The binder covers a mixed patch on a hydrophobin from Dendrothele bispora, where nonpolar side chains on helical segments lie beside strands and loops that carry aspartates and threonines. The binder is a nanobody, with three variable loops (CDR1, CDR2 and CDR3) set on a framework. Every structure and binding effect here is inferred by computation, and none is observed experimentally.

Target sequence: MFNRLSTLVATIALAMAVAKAQCATGSVAECCDTTIDVTTPADPFVEIILRLLGIPASTATGSVGIDCQPGSDCGDPLCCTTAATVNIPILGGLTPVAAGCVPA

Starting nanobody: QVQLVESGGGLVQAGGSLRLSCAASGSTSRILLMGWYRQAPGKQRELVAAINRYGITEYADSVKGRFTLSRDNAKNTVYLQMNSLKPEDTAVYYCNVLGNRQYWGQGTQVTVSS

The two are predicted to dock like this:
């Protein structure tokens, strides 16, 4: 009884931790202050961000994040395939952005 | 949630002027950009002008020198002064706010006749 209960509890805890903490392989957790969905055709502003990240607009999916920080301790954590700091003058210069984002 | 109220569109002869306004209300505490896009029939929506919270502006090349975007921060309102209008400026003009997400106005028609 005790060993089976301990095993079940450990399994549940590991599954819960995995669900909270993990992004798919090739994605990283990000918290972004602003999110814009990628549409077809892409919004001109989204297309500029994708070009700065080296992502062809034709292959882009999910959303783009702006003012992003690594991590998942926020209201709407994301899993993003690309994250970088790029220069966007209208946003005040160096801006941490992310792309290929889906809800975590 | 941000709500946008646009006004000022209409019909004008080439060489004339129009002033568009857009007031934002609701959850406006974190607005990064406000501005205007336009879409002519059969064309993709294009950025016309945008202004950030510090008053820095960007304009499409096709409107530089003719259009001026300004912002009243106290009212969360932007104004697009459109001078020396040409028939190719004919489009639906959409107010755009970038906050936590993108928000769009319903659009206002601008028609410039020869």
């Amino acid at each position: 009884m005790f060993n089976r209960l301990s095993t079940l509890v450990a399994t549940i805890a590991l599954a819960m931790a995995v669900a909270k903490a993990q992004c798919a392989t090739g994605s990283v957790a990000e918290c972004c202050d602003t999110t814009i969905d990628v549409t077809t055709p892409a919004d001109p502003f989204v297309e500029i961000i994708l070009r700065l990240l080296g992502i062809p607009a034709s292959t882009a999916t999910g959303s783009v994040g702006i003012d992003c920080q690594p991590g998942s301790d926020c209201g709407d954590p994301l899993c993003c395939t690309t994250a970088a700091t790029v220069n966007i003058p209208i946003l005040g210069g160096l801006t941490p952005v992310a792309a290929g984002c889906v809800p975590a | 949630q941000v709500q946008l109220v646009e006004s000022g569109g209409g019909l004008v002869q080439a060489g004339g002027s129009l002033r568009l306004s857009c007031a934002a209300s609701g959850s406006t505490s974190r607005i990064l950009l406000m501005g205007w896009y336009r879409q002519a029939p059969g064309k993709q929506r294009e950025l016309v002008a945008a202004i950030n919270r510090y008053g820095i502006t960007e304009y499409a090349d096709s409107v530089k020198g003719r259009f001026t975007l300004s912002r009243d921060n106290a009212k969360n309102t932007v104004y697009l002064q459109m001078n020396s209008l040409k028939p190719e400026d004919t489009a639906v003009y959409y107010c755009n706010v970038l906050g936590n997400r993108q928000y769009w106005g319903q659009g206002t028609q601008v028609t410039v006749s020869s």

At the outset, the nanobody's CDR3 runs along the target strand from T34 to I36 and reaches D43 and F45. CDR1 spans the target's D33, T34, F45, I90 and L91, while CDR2 meets I90. Each mutant is made from, and compared with, the best design so far, called the template.

What happens with R30→E/R101→Y, which replaces arginines in CDR1 and CDR3?

Result: Predicted affinity falls steeply. In the template, R30 lies against the target's D33 and R101 only grazes its T35, but the mutant cannot be placed reliably on the target. A glutamate beside an aspartate could cause repulsion, although the effects of the two edits cannot be separated.

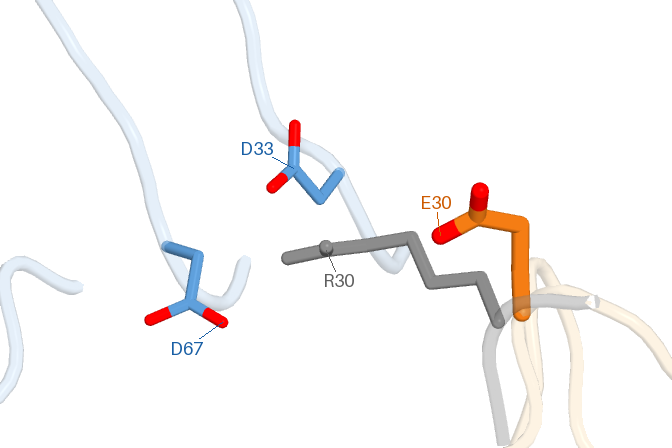
R30→E is shown with the old side chain in gray, the new one in orange, and target residues D33 and D67 in blue. Throughout, dashed lines are the polar contacts of just the one model drawn; a bond that most other predictions lack is treated as absent in the text.

How does the nanobody fare with I56→L/L98→T, in CDR2 and CDR3?

Result: The pair is predicted to be severely damaging, and no dependable binding geometry emerges. I56 merely brushes the target's I90, whereas L98 nestles against its T34, I36 and F45. A smaller, polar threonine plausibly suits that largely greasy spot poorly, though the edit at 56 may contribute.

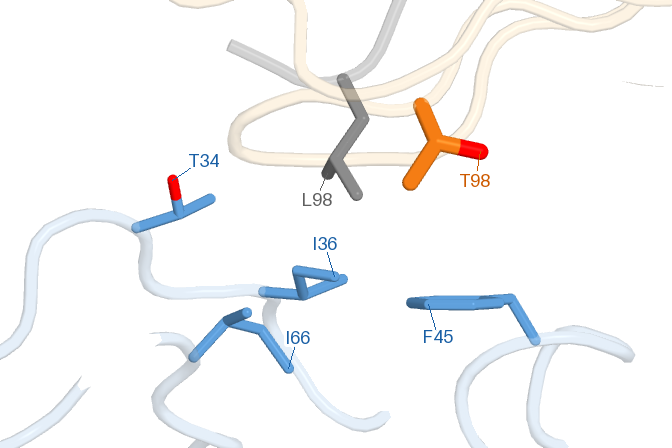
L98→T is shown with target residues T34, I36, F45 and I66.

What does L33→S do in CDR1?

Result: It is expected to reduce affinity greatly. L33 rests on the target's F45, I90 and L91, and with serine the complex has no convincing arrangement. This template seems to depend on leucine to cover that nonpolar cluster.

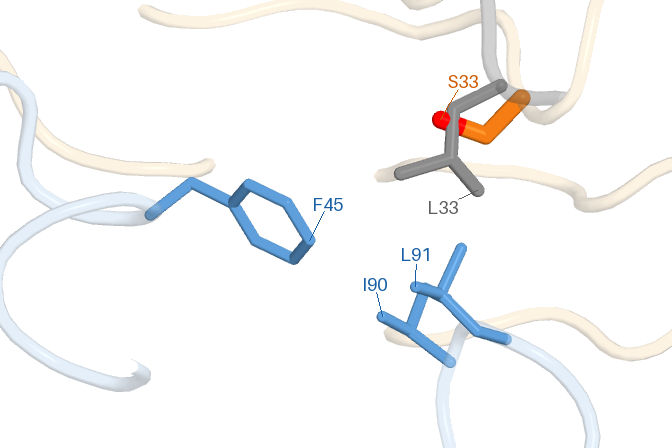
L33→S appears beside target residues F45, I90 and L91.

What follows from N100→L, a nonpolar replacement in CDR3?

Result: Predicted affinity falls. Asparagine and leucine both keep a hydrogen bond between their own backbone and that of the target's T35, so the contacts do not explain the loss.

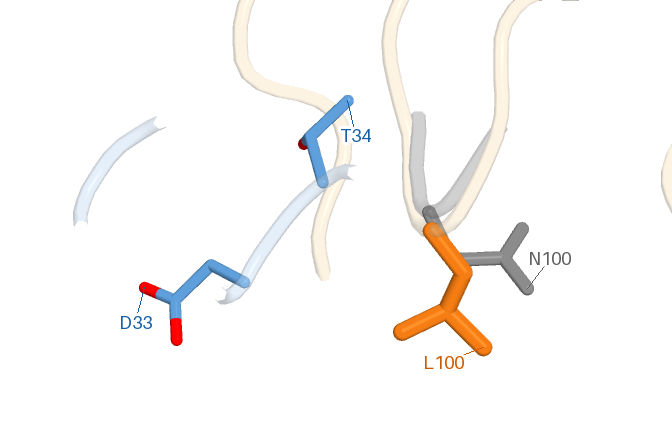
N100→L is drawn with target residues D33 and T34.

And Q102→D, further along CDR3?

Result: This edit is predicted to be highly damaging. Q102 lies against the target's I36 and hydrogen-bonds to its D43, while the mutant's position is left uncertain. Aspartate is shorter, lacks the amide donor and brings negative charge toward D43, any of which could account for the drop.

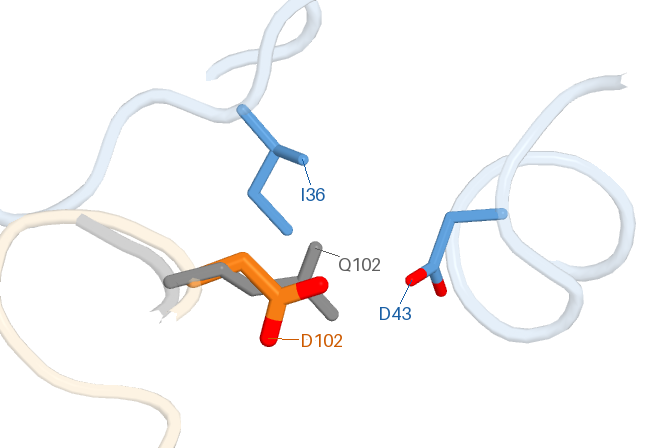
Q102→D is shown with target residues I36 and D43.

What if isoleucine enters both CDR1 and CDR2, through L33→I/T57→I?

Result: Predicted affinity falls sharply. Like leucine, I33 touches the target's F45, I90 and L91, and position 57 loses only a marginal contact with I90. These small differences do not explain so large an effect, and neither edit can be singled out.

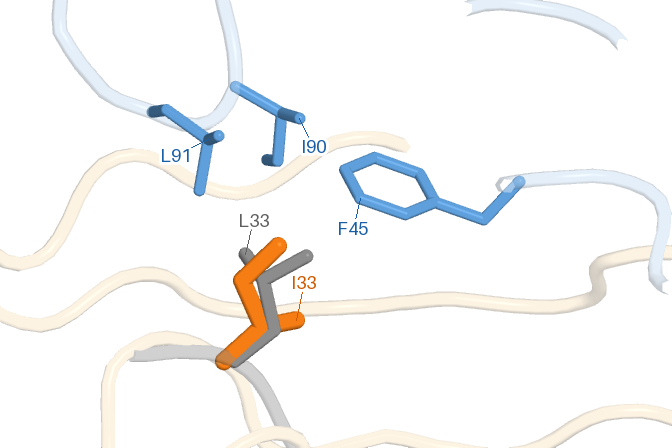
L33→I appears with target residues F45, I90 and L91.

Where does I56→G/L98→I lead?

Result: Predicted affinity rises, and this mutant becomes the template. G56 gives up a glancing contact with the target's I90, and I98 keeps the target's I36 and F45 but leaves T34. Elsewhere, the nanobody's L32, A50 and N52 gain contacts with the target's I66, I90 and L91, respectively. The loops may be settling differently while position 98 stays nonpolar, but the credit belongs to the pair.

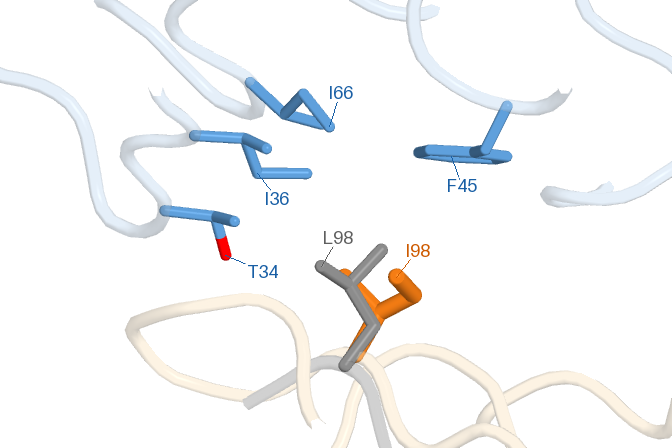
L98→I is drawn with target residues T34, I36, F45 and I66.

What comes of R30→F/R53→Q, which puts neutral residues into CDR1 and CDR2?

Result: The pair is predicted to be tolerated, with about the same affinity, and the template stays. R30 and R53 form salt bridges with the target's D33 and D67, respectively. F30 still leans on D33, Q53 has no lasting contact, and the nanobody's A50 and N52 lose their newly gained contacts. The phenyl ring may offset some of this, but the contacts leave the even outcome unexplained.

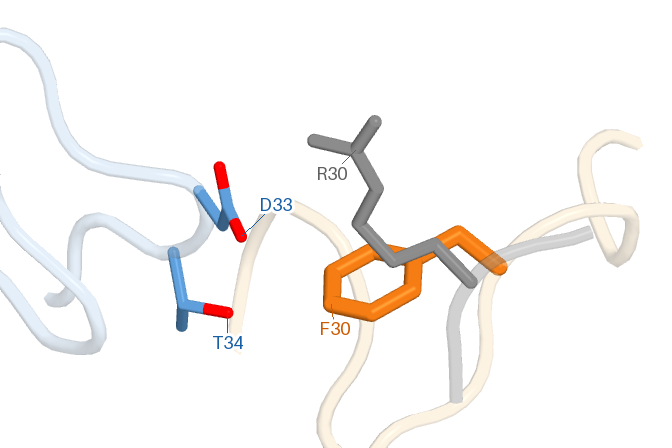
R30→F is shown with target residues D33 and T34.

Does adding a side chain in CDR3 with G99→E change anything?

Result: Predicted affinity holds about level, and glycine is retained. Either residue hydrogen-bonds to the target's T34 through its backbone, and the glutamate side chain apparently finds no partner.

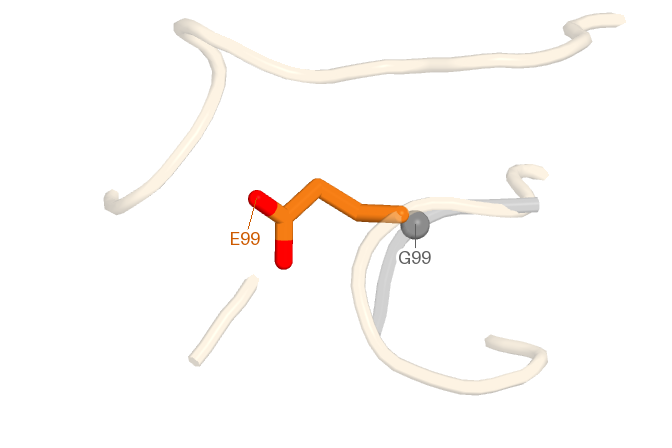
G99→E is shown with no target residue near enough to draw.

How about an aromatic ring next door, with N100→Y?

Result: The edit is expected to leave affinity essentially unchanged, and it is not carried forward. The main-chain hydrogen bond with the target's T35 persists, as it does with leucine on the earlier template. That bond seems indifferent to the side chain, and tyrosine adds no further contact.

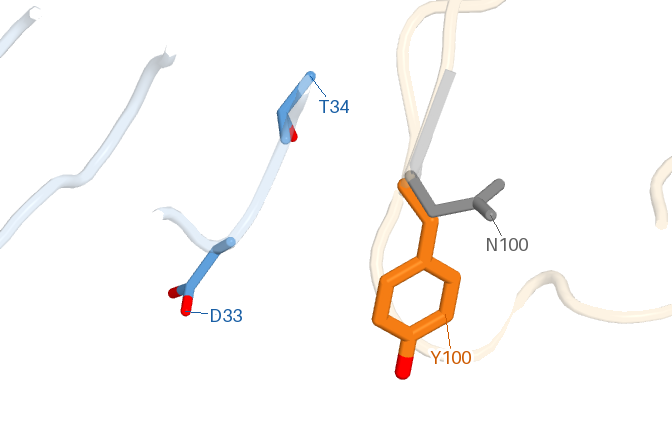
N100→Y appears with target residues D33 and T34.

What is the effect of a positive charge in CDR1, from L32→K?

Result: It is predicted to be advantageous, and K32 joins the template. Leucine touches the target's I66. Lysine keeps that contact and adds a hydrogen bond to the target's T34 and a salt bridge with its D67. A hydrocarbon stem with a charged tip probably suits this border between nonpolar and acidic surface. Meanwhile, the nanobody's framework R45 meets the target's P44, and I98 loses touch with the target's I36.

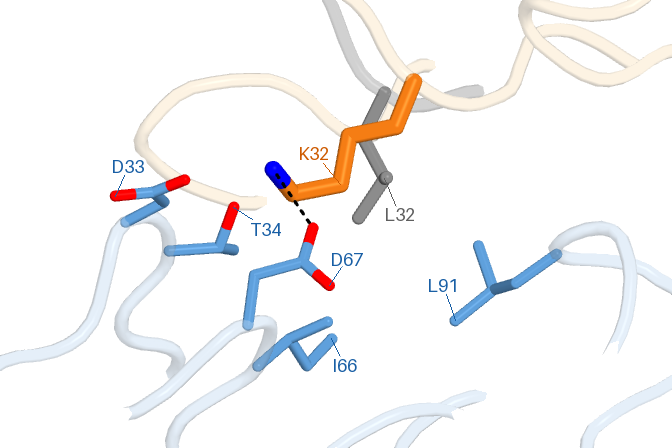
L32→K is drawn with target residues D33, T34, I66, D67 and L91.

What does L33→S do on the present template?

Result: Here it is expected to enhance affinity, and it is carried forward. Leucine's contacts with the target's F45, I90 and L91 give way to a hydrogen bond from serine to the I90 backbone. The nanobody's N52 also gains a hydrogen bond to the backbone of the target's P89, along with contacts to I90 and G92, which suggests that the smaller residue lets CDR2 fit more closely.

The same edit is predicted to be severely damaging in the starting design. The templates differ by L32→K/I56→G/L98→I, so some part of that set changes what position 33 needs, perhaps by anchoring the nanobody elsewhere.

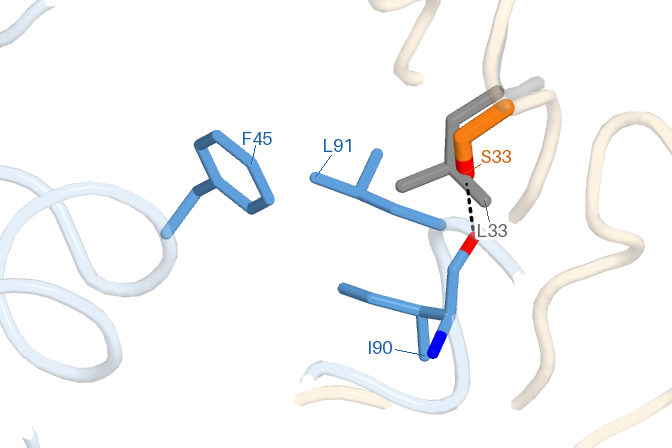
L33→S is shown with target residues F45, I90 and L91.

What about S33→V at the same position?

Result: Predicted affinity falls a long way. Valine touches the target's I90 but has no hydroxyl to bond with its backbone. The nanobody's N52 shifts its hydrogen bond from the target's P89 to I90 and loses L91, while R45 parts from the target's P44. On this template, serine's small size and hydroxyl appear to support the surrounding arrangement.

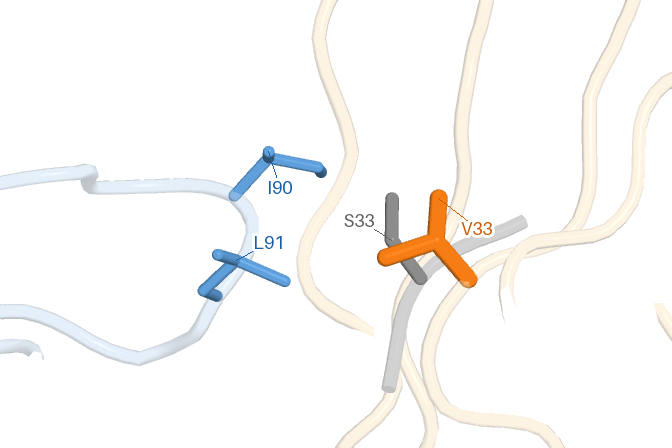
S33→V appears with target residues I90 and L91.

How does the interface respond to N52→L in CDR2?

Result: The edit is expected to reduce affinity drastically. Asparagine bonds to the backbone of the target's P89 and fits against I90, L91 and G92, whereas leucine keeps only I90. The nanobody's S33 and R53 also lose their hydrogen bonds to the target backbone, and R45 loses the target's P44. The amide probably organizes a polar network that a nonpolar group of similar size cannot sustain.

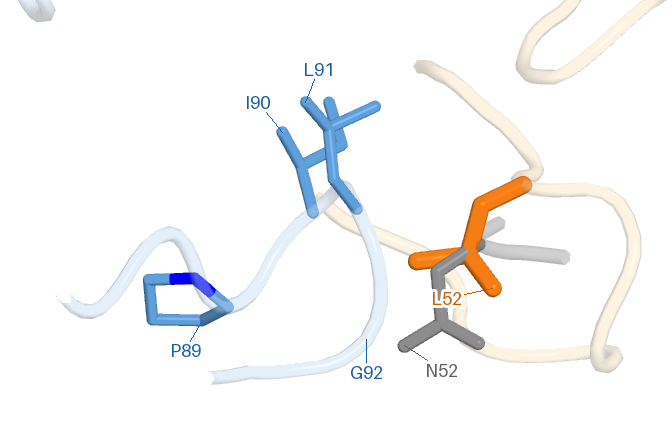
N52→L is drawn with target residues P89, I90, L91 and G92.

What happens when its neighbor becomes small and polar, with R53→S?

Result: Predicted affinity falls. R53 forms a salt bridge with the target's D67 and a hydrogen bond to its L91 backbone, and serine holds neither, presumably for lack of reach and charge. The nanobody's K32 gains close contact with D67, while N52 loses the target's I90.

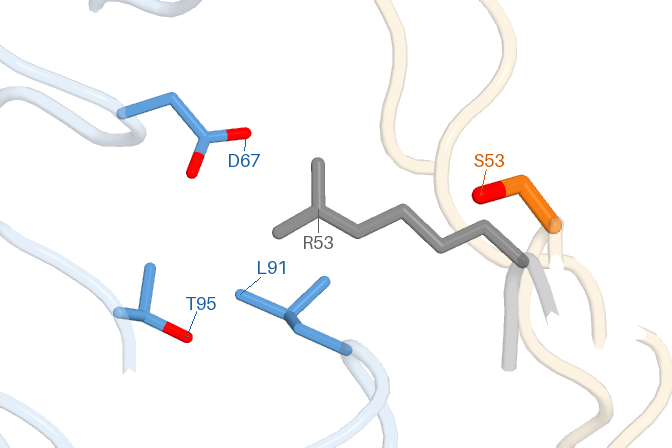
R53→S is shown with target residues D67, L91 and T95.

And if that position is nonpolar, with R53→L?

Result: This too is predicted to be damaging. Leucine makes no stable contact with the target, and K32 and N52 shift as they do with serine. The shared pattern points to the loss of arginine's long, charged side chain. Glutamine is tolerated here earlier, but alongside R30→F and on a template where R53 lacks the bond to L91.

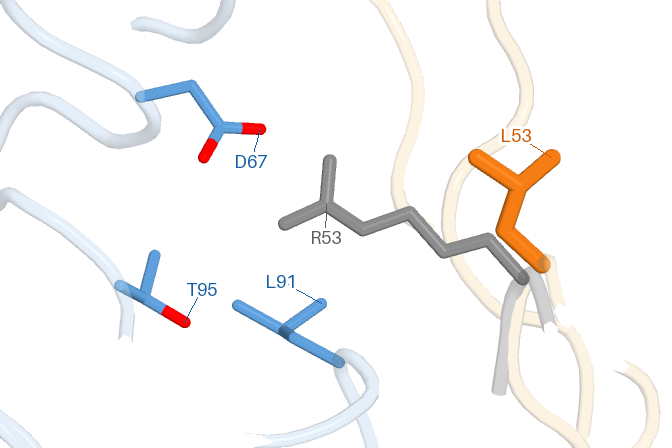
R53→L appears with target residues D67, L91 and T95.

The best design overall carries L32→K/L33→S/I56→G/L98→I. Its predicted affinity is far above that of the starting nanobody, and its interface is modelled with confidence.

Final nanobody: QVQLVESGGGLVQAGGSLRLSCAASGSTSRIKSMGWYRQAPGKQRELVAAINRYGGTEYADSVKGRFTLSRDNAKNTVYLQMNSLKPEDTAVYYCNVIGNRQYWGQGTQVTVSS

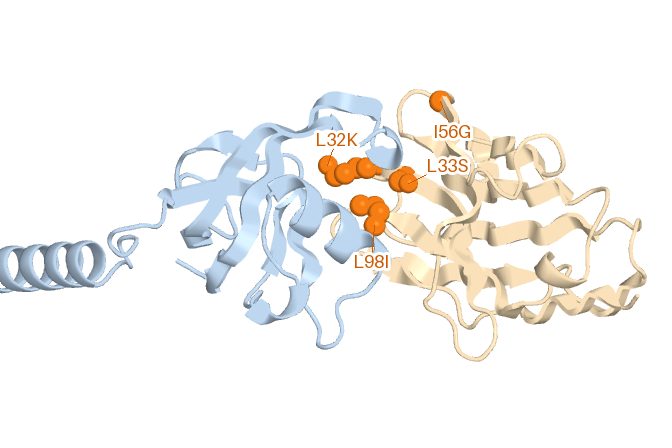
The final complex shows the target in pale blue and the nanobody in pale orange, with side chains that differ from the start as orange spheres.

What, then, does this target want from a binder? The predictions favor long, positive side chains facing its D33 and D67, supplied by the nanobody's R30, K32 and R53. Along the target's P89 to G92, they favor compact polar residues, S33 and N52, that hydrogen-bond to the backbone of a largely nonpolar stretch. Serine is favored only with the other retained edits in place, a set that includes G56.

In CDR3, the predictions favor a nonpolar residue at 98, with isoleucine finally lying against the target's F45 and L91, and glutamine at 102 to bond with its D43. Positions 99 and 100 hold the target's T34 and T35 through their backbones and gain nothing from the side chains tried.

The predictions disfavor aspartate at 102, leucine at 100 and, once the polar network forms, valine at 33, leucine at 52, and serine or leucine at 53. Glutamate at 30, isoleucine at 33 and threonine at 98 are also suspect, though each is tested only as part of a pair.